User: How can a nanobody grip a site where exposed leucines and aromatic rings lie beside charged glutamates? The target is a bacterial limonene-1,2-epoxide hydrolase domain-containing protein.

Target sequence: MAEPVEDPETIIREFCASWPERSVDRFLDFFTEDAVYHNMPLEPVTGKNGIREVLNLFLPAQEIEAEVVHLAARGNLVFTERIDRFRFGDKRVALPCAGVFEIRDGKIAAWRDYFDLATWQRQTA

Starting nanobody: QVQLVESGGGLVQAGGSLRLSCAASGSISNAYAMGWYRQAPGKQRELVAAIIFFTIIKYADSVKGRFTLSRDNAKNTVYLQMNSLKPEDTAVYYCNVRKGHSYWGQGTQVTVSS

Backbone model:
């Protein structure tokens, strides 16, 4: 018997809630094998192996959290307004971010994050 | 698609300095990571220093305080300033840029004599 497929909003709320676990394997379980992860100021990354490599770069962060401010779903699309929070040693980052997720077969097939790069640069300098 | 050319290696006495350069054939401003790895004979390639997500810099413990990583986006170039060099820093140094895919240079030899 196939497991129930959760609606796209529930999938993304669970995805965001999982960030504090800092588990690369759990994070990757939310994605399709061919998923595209795109932080818009950076080059897009395709496939779970590429996404794993990006996630491993964030592992030095001692705290990682996605605060969902607003979320709206339409069909297989989920739009979020978030504050993404990180701690790198003594530096704390609170980055306002808008993200778009495309869901396919109960998994994230595409994830695009839009944010102000200058804000990131000031907070991480 | 991105070609990386390292330069600045060579032979130097212990306690000396070298500056490595890595010139990229295309823009590196949108790479999510760039930096340097090294490999001594018979050993695995190891991270030396990387710039991650534009501004976060990670160094191997063995080089902290001695090596400084920097970049010049206008010149598409990544630099590694190596001070207080030790014989154990002897290795081939490879430039790495992660931009959708991982790209590697051909390597530049650094040899530190006692």
């Amino acid at each position: 018997m196939a497991e129930p497929v959760e609606d796209p909003e529930t999938i993304i709320r669970e995805f965001c809630a999982s960030w504090p676990e800092r588990s690369v394997d759990r994070f990757l379980d939310f994605f399709t094998e061919d998923a595209v992860y795109h932080n818009m100021p950076l080059e897009p990354v395709t496939g779970k192996n590429g996404i794993r490599e990006v996630l491993n770069l964030f592992l030095p962060a001692q705290e990682i959290e996605a605060e969902v401010v607003h979320l709206a779903a339409r069909g297989n699309l989920v739009f979020t307004e978030r504050i993404d929070r990180f701690r790198f040693g003594d530096k704390r980052v609170a980055l306002p971010c808008a993200g778009v997720f495309e869901i396919r077969d109960g998994k994230i097939a595409a994830w695009r994050d839009y944010f102000d790069l200058a804000t990131w640069q000031r907070q991480t300098a | 698609q991105v070609q990386l050319v390292e330069s600045g290696g060579g032979l130097v006495q212990a306690g000396g300095s070298l500056r490595l350069s890595c010139a990229a054939s295309g823009s590196i401003s949108n790479a999510y990571a760039m930096g340097w790895y090294r490999q001594a004979p018979g050993k695995q390639r190891e991270l030396v220093a990387a710039i991650i997500f534009f501004t976060i810099i990670k160094y191997a413990d063995s080089v902290k305080g001695r090596f400084t990583l920097s970049r010049d986006n206008a010149k598409n170039t990544v630099y590694l300033q190596m001070n207080s060099l030790k014989p154990e820093d002897t290795a081939v140094y490879y430039c790495n840029v992660r931009k959708g895919h991982s790209y590697w240079g051909q390597g530049t030899q650094v040899t530190v004599s006692s």

Model: It has to cover greasy surface while satisfying any polar groups it buries. All structures and binding outcomes here are computed, not measured. Numbering runs sequentially along each chain, without an antibody scheme.

User: Each variant modifies the best design so far, the parent sequence. In the binder's CDR2, Phe53 touches target Leu42, Phe58 and Trp120. Does F53Y leave affinity intact?

Model: No, predicted affinity drops, and no reliable binding pose emerges. The added hydroxyl may be unwelcome in these hydrophobic surroundings.

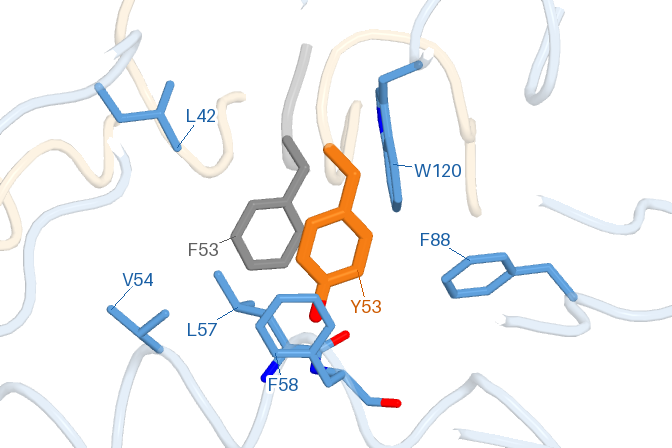
F53Y near target Leu42, Phe58 and Trp120, with the old side chain gray, the new one orange and target residues blue. In every panel, a dashed line is a polar contact in that particular model; the text counts only contacts that most of the models share.

User: Binder Thr55 hydrogen-bonds to target Trp120 and Thr124. How does binding shift with T55Y plus F53N?

Model: Predicted binding shifts sharply downward, again without a trustworthy pose. A polar amide at 53, a bulky ring at 55, or both could be responsible.

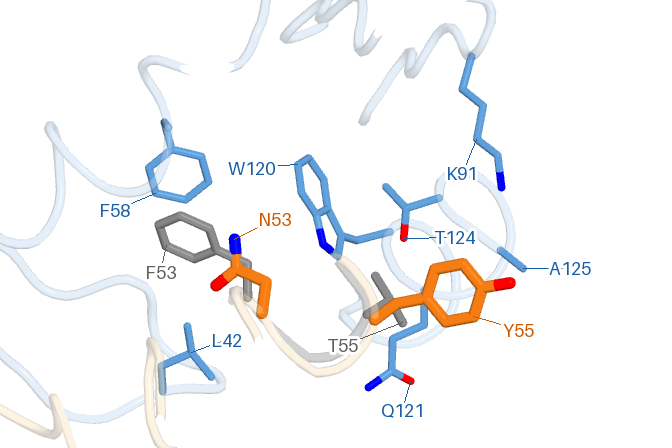
F53N and T55Y near target Phe58, Trp120 and Thr124.

User: Ile52 in CDR2 rests against target Leu57. How does I52M affect the bound state?

Model: The modelled bound state is essentially unaltered. Methionine keeps that contact, apparently serving as well as isoleucine.

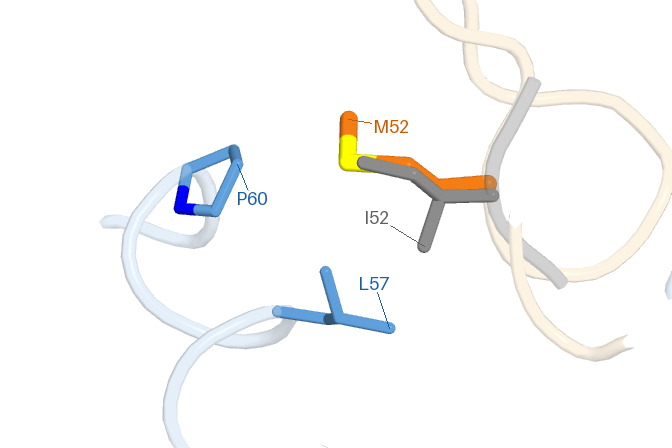
I52M beside target Leu57 and Pro60.

User: Asn30 in CDR1 touches target Leu42 and hydrogen-bonds to Glu43 through both backbone and side chain. Does N30E preserve affinity?

Model: Yes, predicted affinity holds. Glutamate retains the Leu42 contact and backbone bond, suggesting the lost side-chain bond is dispensable.

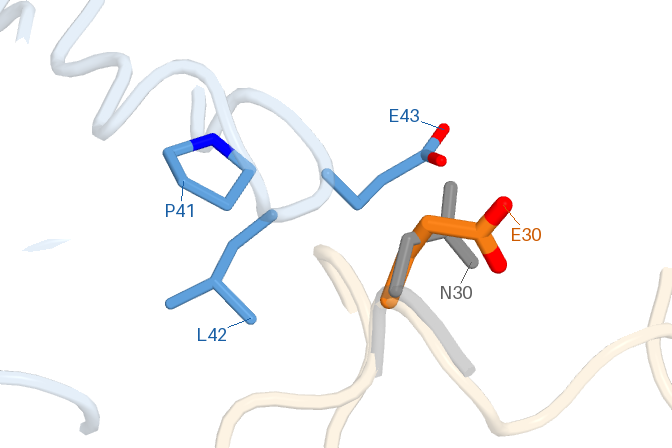
N30E beside target Pro41, Leu42 and Glu43.

User: Does binding shift with I52Y, at the contact with target Leu57?

Model: Predicted binding hardly shifts. Tyrosine still meets Leu57, although binder Phe53 loses target Leu42. Position 52 seems to have room for a ring.

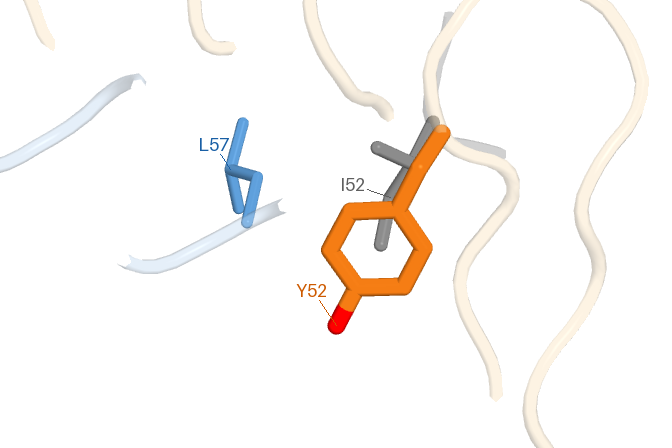
I52Y beside target Leu57.

User: What does F53I, replacing the ring against target Leu42, Phe58 and Trp120, do to the bound state?

Model: Its computed stability is about the same. Isoleucine trades Leu42 for target Phe88 and keeps the position's backbone hydrogen bond to Trp120. Nonpolar character seems to matter more than aromaticity.

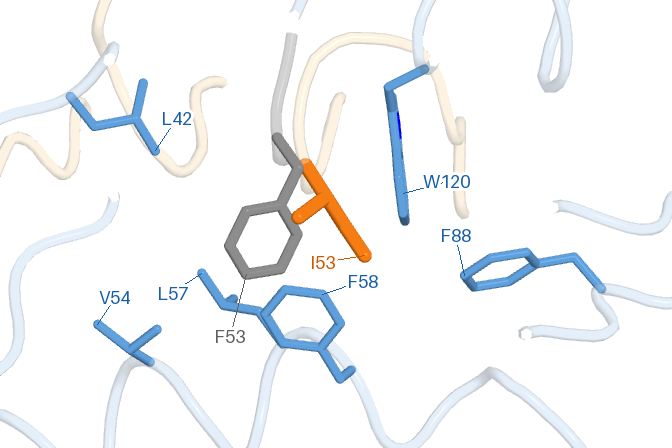
F53I among target Leu42, Phe58, Phe88 and Trp120.

User: Gly100 in CDR3 only grazes target Glu43 and Pro44. Is affinity intact with G100R?

Model: Yes, as predicted it is much the same. Arginine makes a backbone hydrogen bond to Glu43 but no salt bridge, so its charge apparently goes unused.

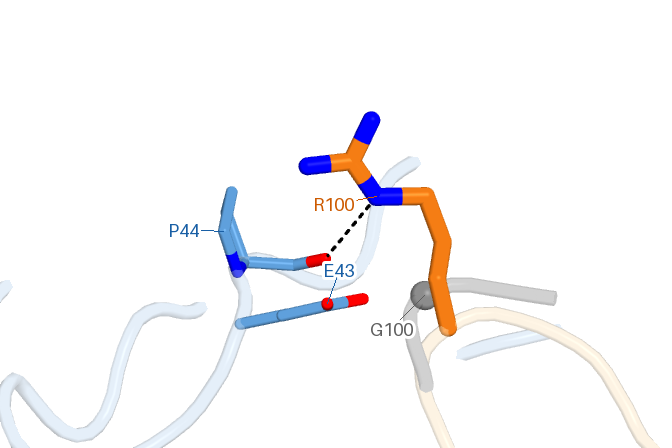
G100R beside target Glu43 and Pro44.

User: Binder Phe54 covers target Pro41, Leu42 and Leu117. How does binding shift with F54Y plus I52Q, beside target Leu57?

Model: It shifts downward in the prediction. Gln52 keeps Leu57, but Tyr54 leaves its hydrophobic partners for target Gln121. That loss may hurt, though neither change is isolated.

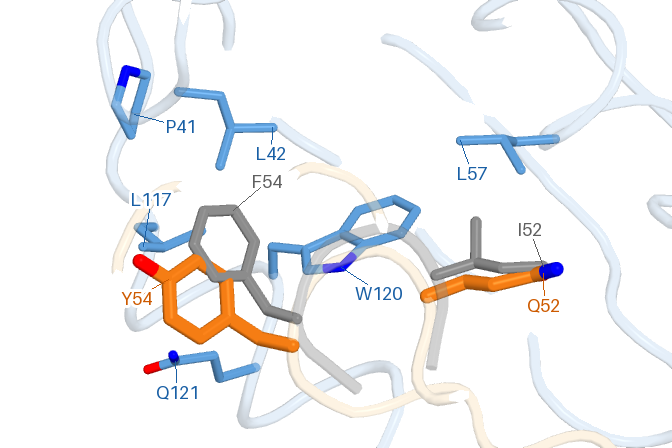
I52Q and F54Y near target Leu42, Leu57, Leu117 and Gln121.

User: Binder Ile56 touches target Phe88, Trp120 and Thr124. What is the impact of I56V?

Model: The modelled complex is destabilised. Valine, a carbon shorter, no longer reaches Trp120, which probably leaves the packing looser.

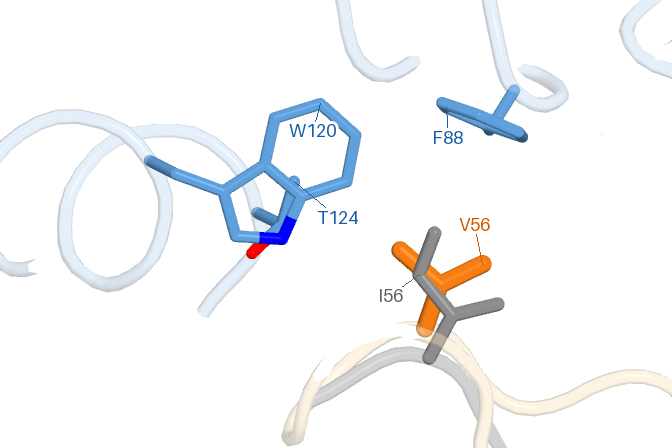
I56V beside target Phe88, Trp120 and Thr124.

User: Lys58 in CDR2 just brushes target Pro60. Does K58L leave affinity intact?

Model: Predicted affinity actually increases, and K58L enters the parent sequence. Leucine settles against Pro60, whose nonpolar ring plausibly suits it better than a charged lysine. Binder Phe53 meanwhile loses target Leu42.

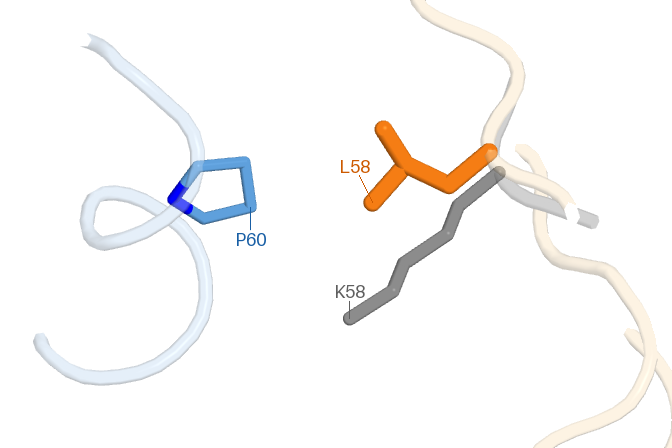
K58L beside target Pro60.

User: Tyr32 in CDR1 lies against target Leu42, Val45 and Val54. How does binding shift with Y32D plus F54Y, at the Pro41, Leu42 and Leu117 patch?

Model: Predicted binding falls steeply. Asp32 scarcely reaches the target, while Tyr54 keeps Leu42 and Leu117 and hydrogen-bonds to the Pro41 backbone. Replacing a well-packed ring with a small charge is the likelier cost, though the changes come together.

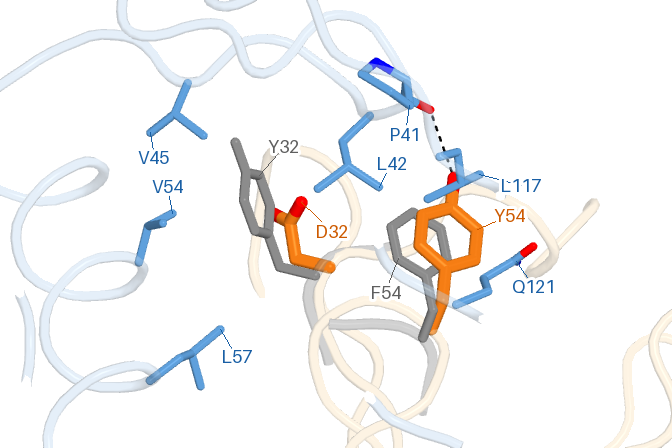
Y32D and F54Y near target Pro41, Leu42, Val45, Val54 and Leu117.

User: Binder Ala33 and Ile52 both touch target Leu57. How do A33W and I52F together affect the bound state?

Model: It is destabilised in the model. Both rings meet Leu57, Phe52 adds target Phe58, and binder Phe53 moves off Leu57 toward target Asn39, Leu42 and Phe115. The extra contacts don't explain the drop; paired rings may crowd the site.

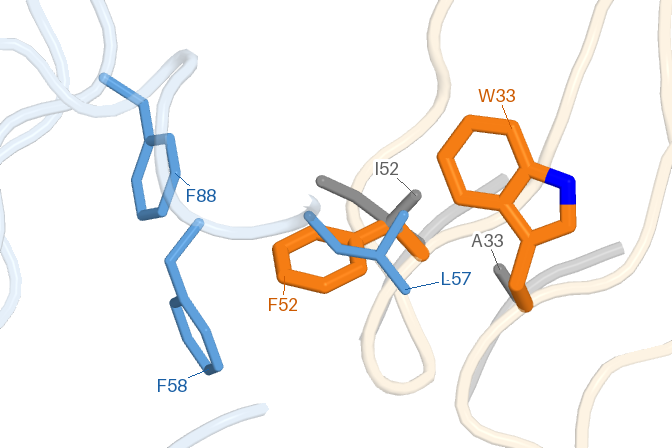
A33W and I52F near target Leu57, Phe58 and Phe88.

User: Does G100S, at the glycine skirting target Glu43 and Pro44, preserve affinity?

Model: Yes, predicted affinity is intact. Serine hydrogen-bonds to Glu43 through backbone and side chain, and binder Lys99 gains a salt bridge to it. Such bonds may merely replace bonds to water.

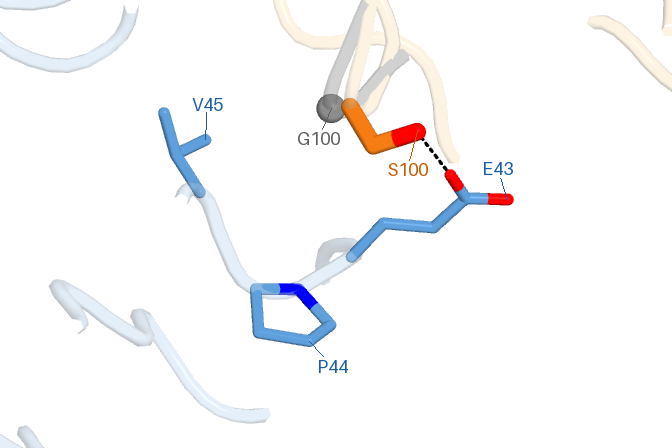
G100S beside target Glu43, Pro44 and Val45.

User: How does binding shift with Y32G, removing the ring against target Leu42, Val45 and Val54, plus I52M beside Leu57?

Model: The predicted shift is downward. Gly32 makes almost no contact, while Met52 touches target Leu57 and Phe58. Since I52M alone is neutral in an earlier parent sequence, the missing tyrosine is the probable cause.

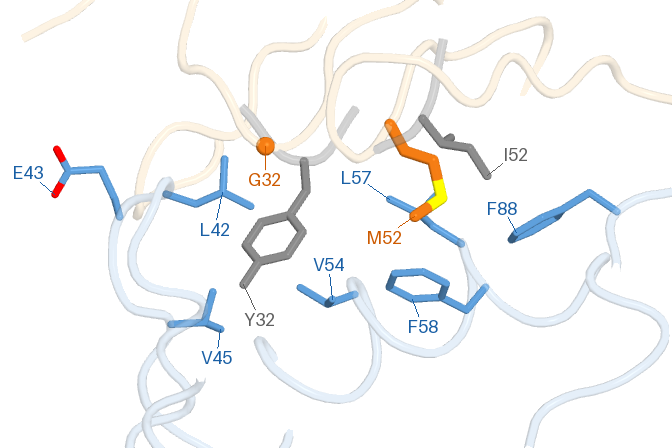
Y32G and I52M near target Leu42, Val45, Val54 and Leu57.

User: Lys99 in CDR3 leans on target Glu43. What does K99L do to the bound state?

Model: The modelled bound state is stabilised, so K99L is carried forward. Leucine keeps the contact, perhaps using the glutamate's carbon chain. Binder Gly100 gains a backbone hydrogen bond to Glu43 and Arg98 bonds to the target's Gly50 backbone, so the loop may sit better.

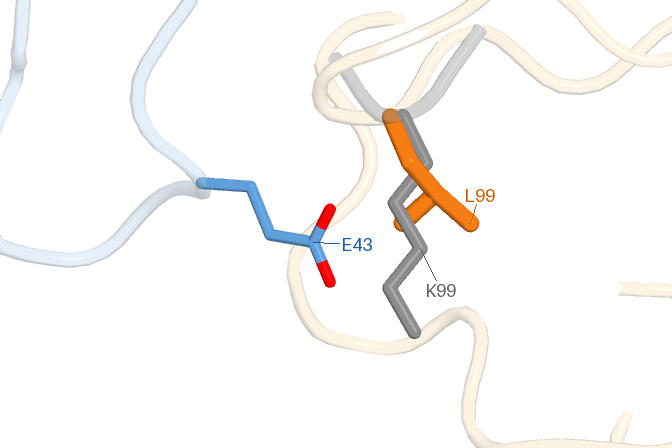
K99L beside target Glu43.

User: Binder Asn30 now only skims target Pro41, Leu42 and Glu43, while Phe53 touches Leu57, Phe58, Phe88 and Trp120. Is affinity intact with N30G plus F53M?

Model: Predicted affinity rises, and both changes join the parent sequence. Gly30 makes a backbone-to-backbone hydrogen bond with Glu43. Met53 contacts target Leu42, Phe58, Phe115 and Trp120. Flexibility may help either residue fit, but the credit cannot be divided.

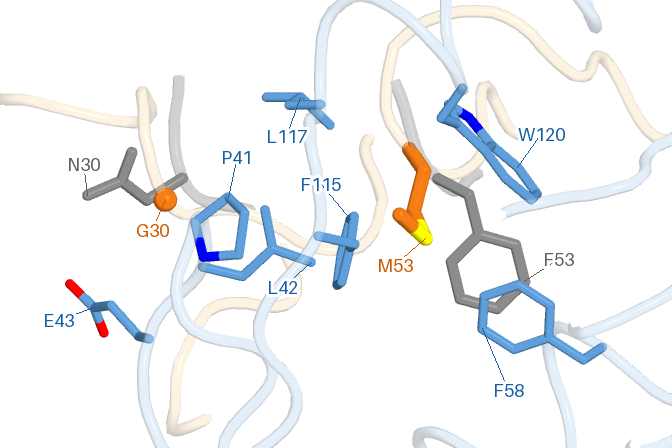
N30G and F53M near target Glu43, Phe58, Phe115 and Trp120.

User: Binder Gly100 now bonds through its backbone to target Glu43. How does binding shift with G100Y?

Model: Predicted binding weakens greatly. Tyrosine keeps that bond and adds target Pro44 and Thr46, so the contacts offer no explanation. Arginine and serine are tolerated in earlier parent sequences; a rigid ring may strain this loop.

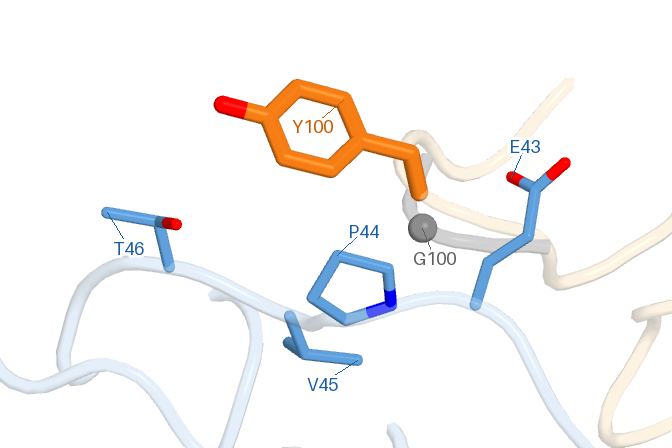
G100Y beside target Glu43, Pro44 and Thr46.

User: Binder Met53 touches target Leu42, Phe58, Phe115 and Trp120, and Phe54 touches Leu42 and Leu117. What is the impact of M53V plus F54Y?

Model: The computed bound state is about as stable. Val53 loses Phe115, and Tyr54 keeps only Leu117. Valine's remaining nonpolar contacts and backbone bond to Trp120 apparently suffice in this pairing.

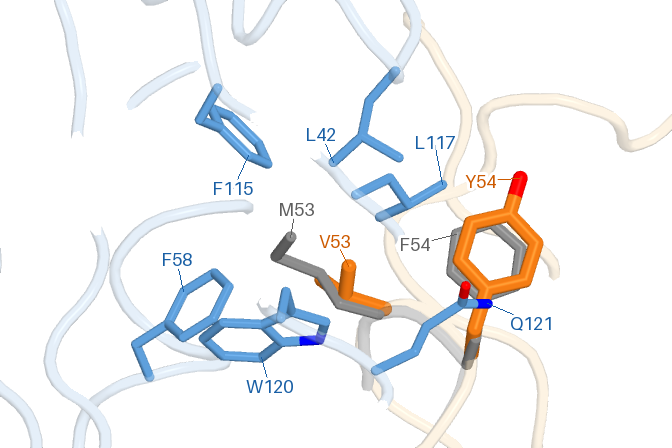
M53V and F54Y near target Leu42, Phe115, Leu117 and Trp120.

User: Which design comes out best overall?

Model: The one carrying N30G, F53M, K58L and K99L. Its predicted binding is far better than the start's, with a confidently modelled interface.

Final sequence: QVQLVESGGGLVQAGGSLRLSCAASGSISGAYAMGWYRQAPGKQRELVAAIIMFTIILYADSVKGRFTLSRDNAKNTVYLQMNSLKPEDTAVYYCNVRLGHSYWGQGTQVTVSS

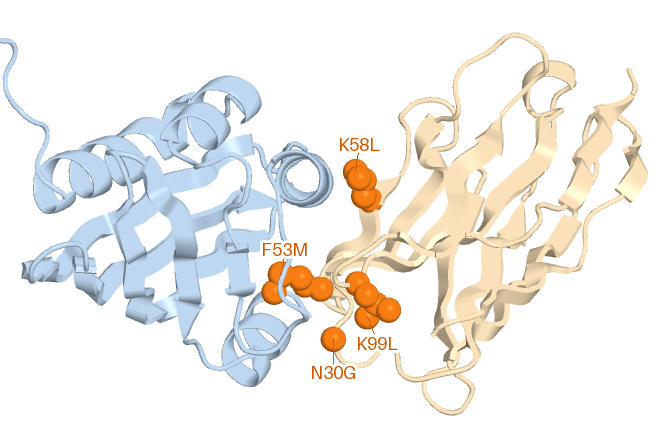
The final complex, with the target pale blue, the binder pale orange and side chains that differ from the start as orange spheres.

User: What does this target want from a binder?

Model: The predictions favor a largely hydrophobic CDR2. Position 53 suits a nonpolar side chain against target Phe58 and Trp120, with methionine in the best design. Binder Phe54 covers target Leu42 and Leu117, Ile56 does better than valine beside target Phe88, and Leu58 does better than lysine against target Pro60. Position 52 accepts isoleucine, methionine or tyrosine.

Elsewhere, they favor keeping binder Tyr32 over target Leu42, Val45 and Val54, and placing leucine at 99. Backbone bonds from binder glycines 30 and 100 hold target Glu43. Binder Thr55 bonds to target Trp120 and Thr124, and Arg98 forms a salt bridge with target Glu53, though neither is tested alone.

They disfavor tyrosine at 53 or 100 and, judging from combined changes, asparagine at 53 with tyrosine at 55, a small residue at 32, and paired rings at 33 and 52. Added contacts alone do not guarantee better predicted binding.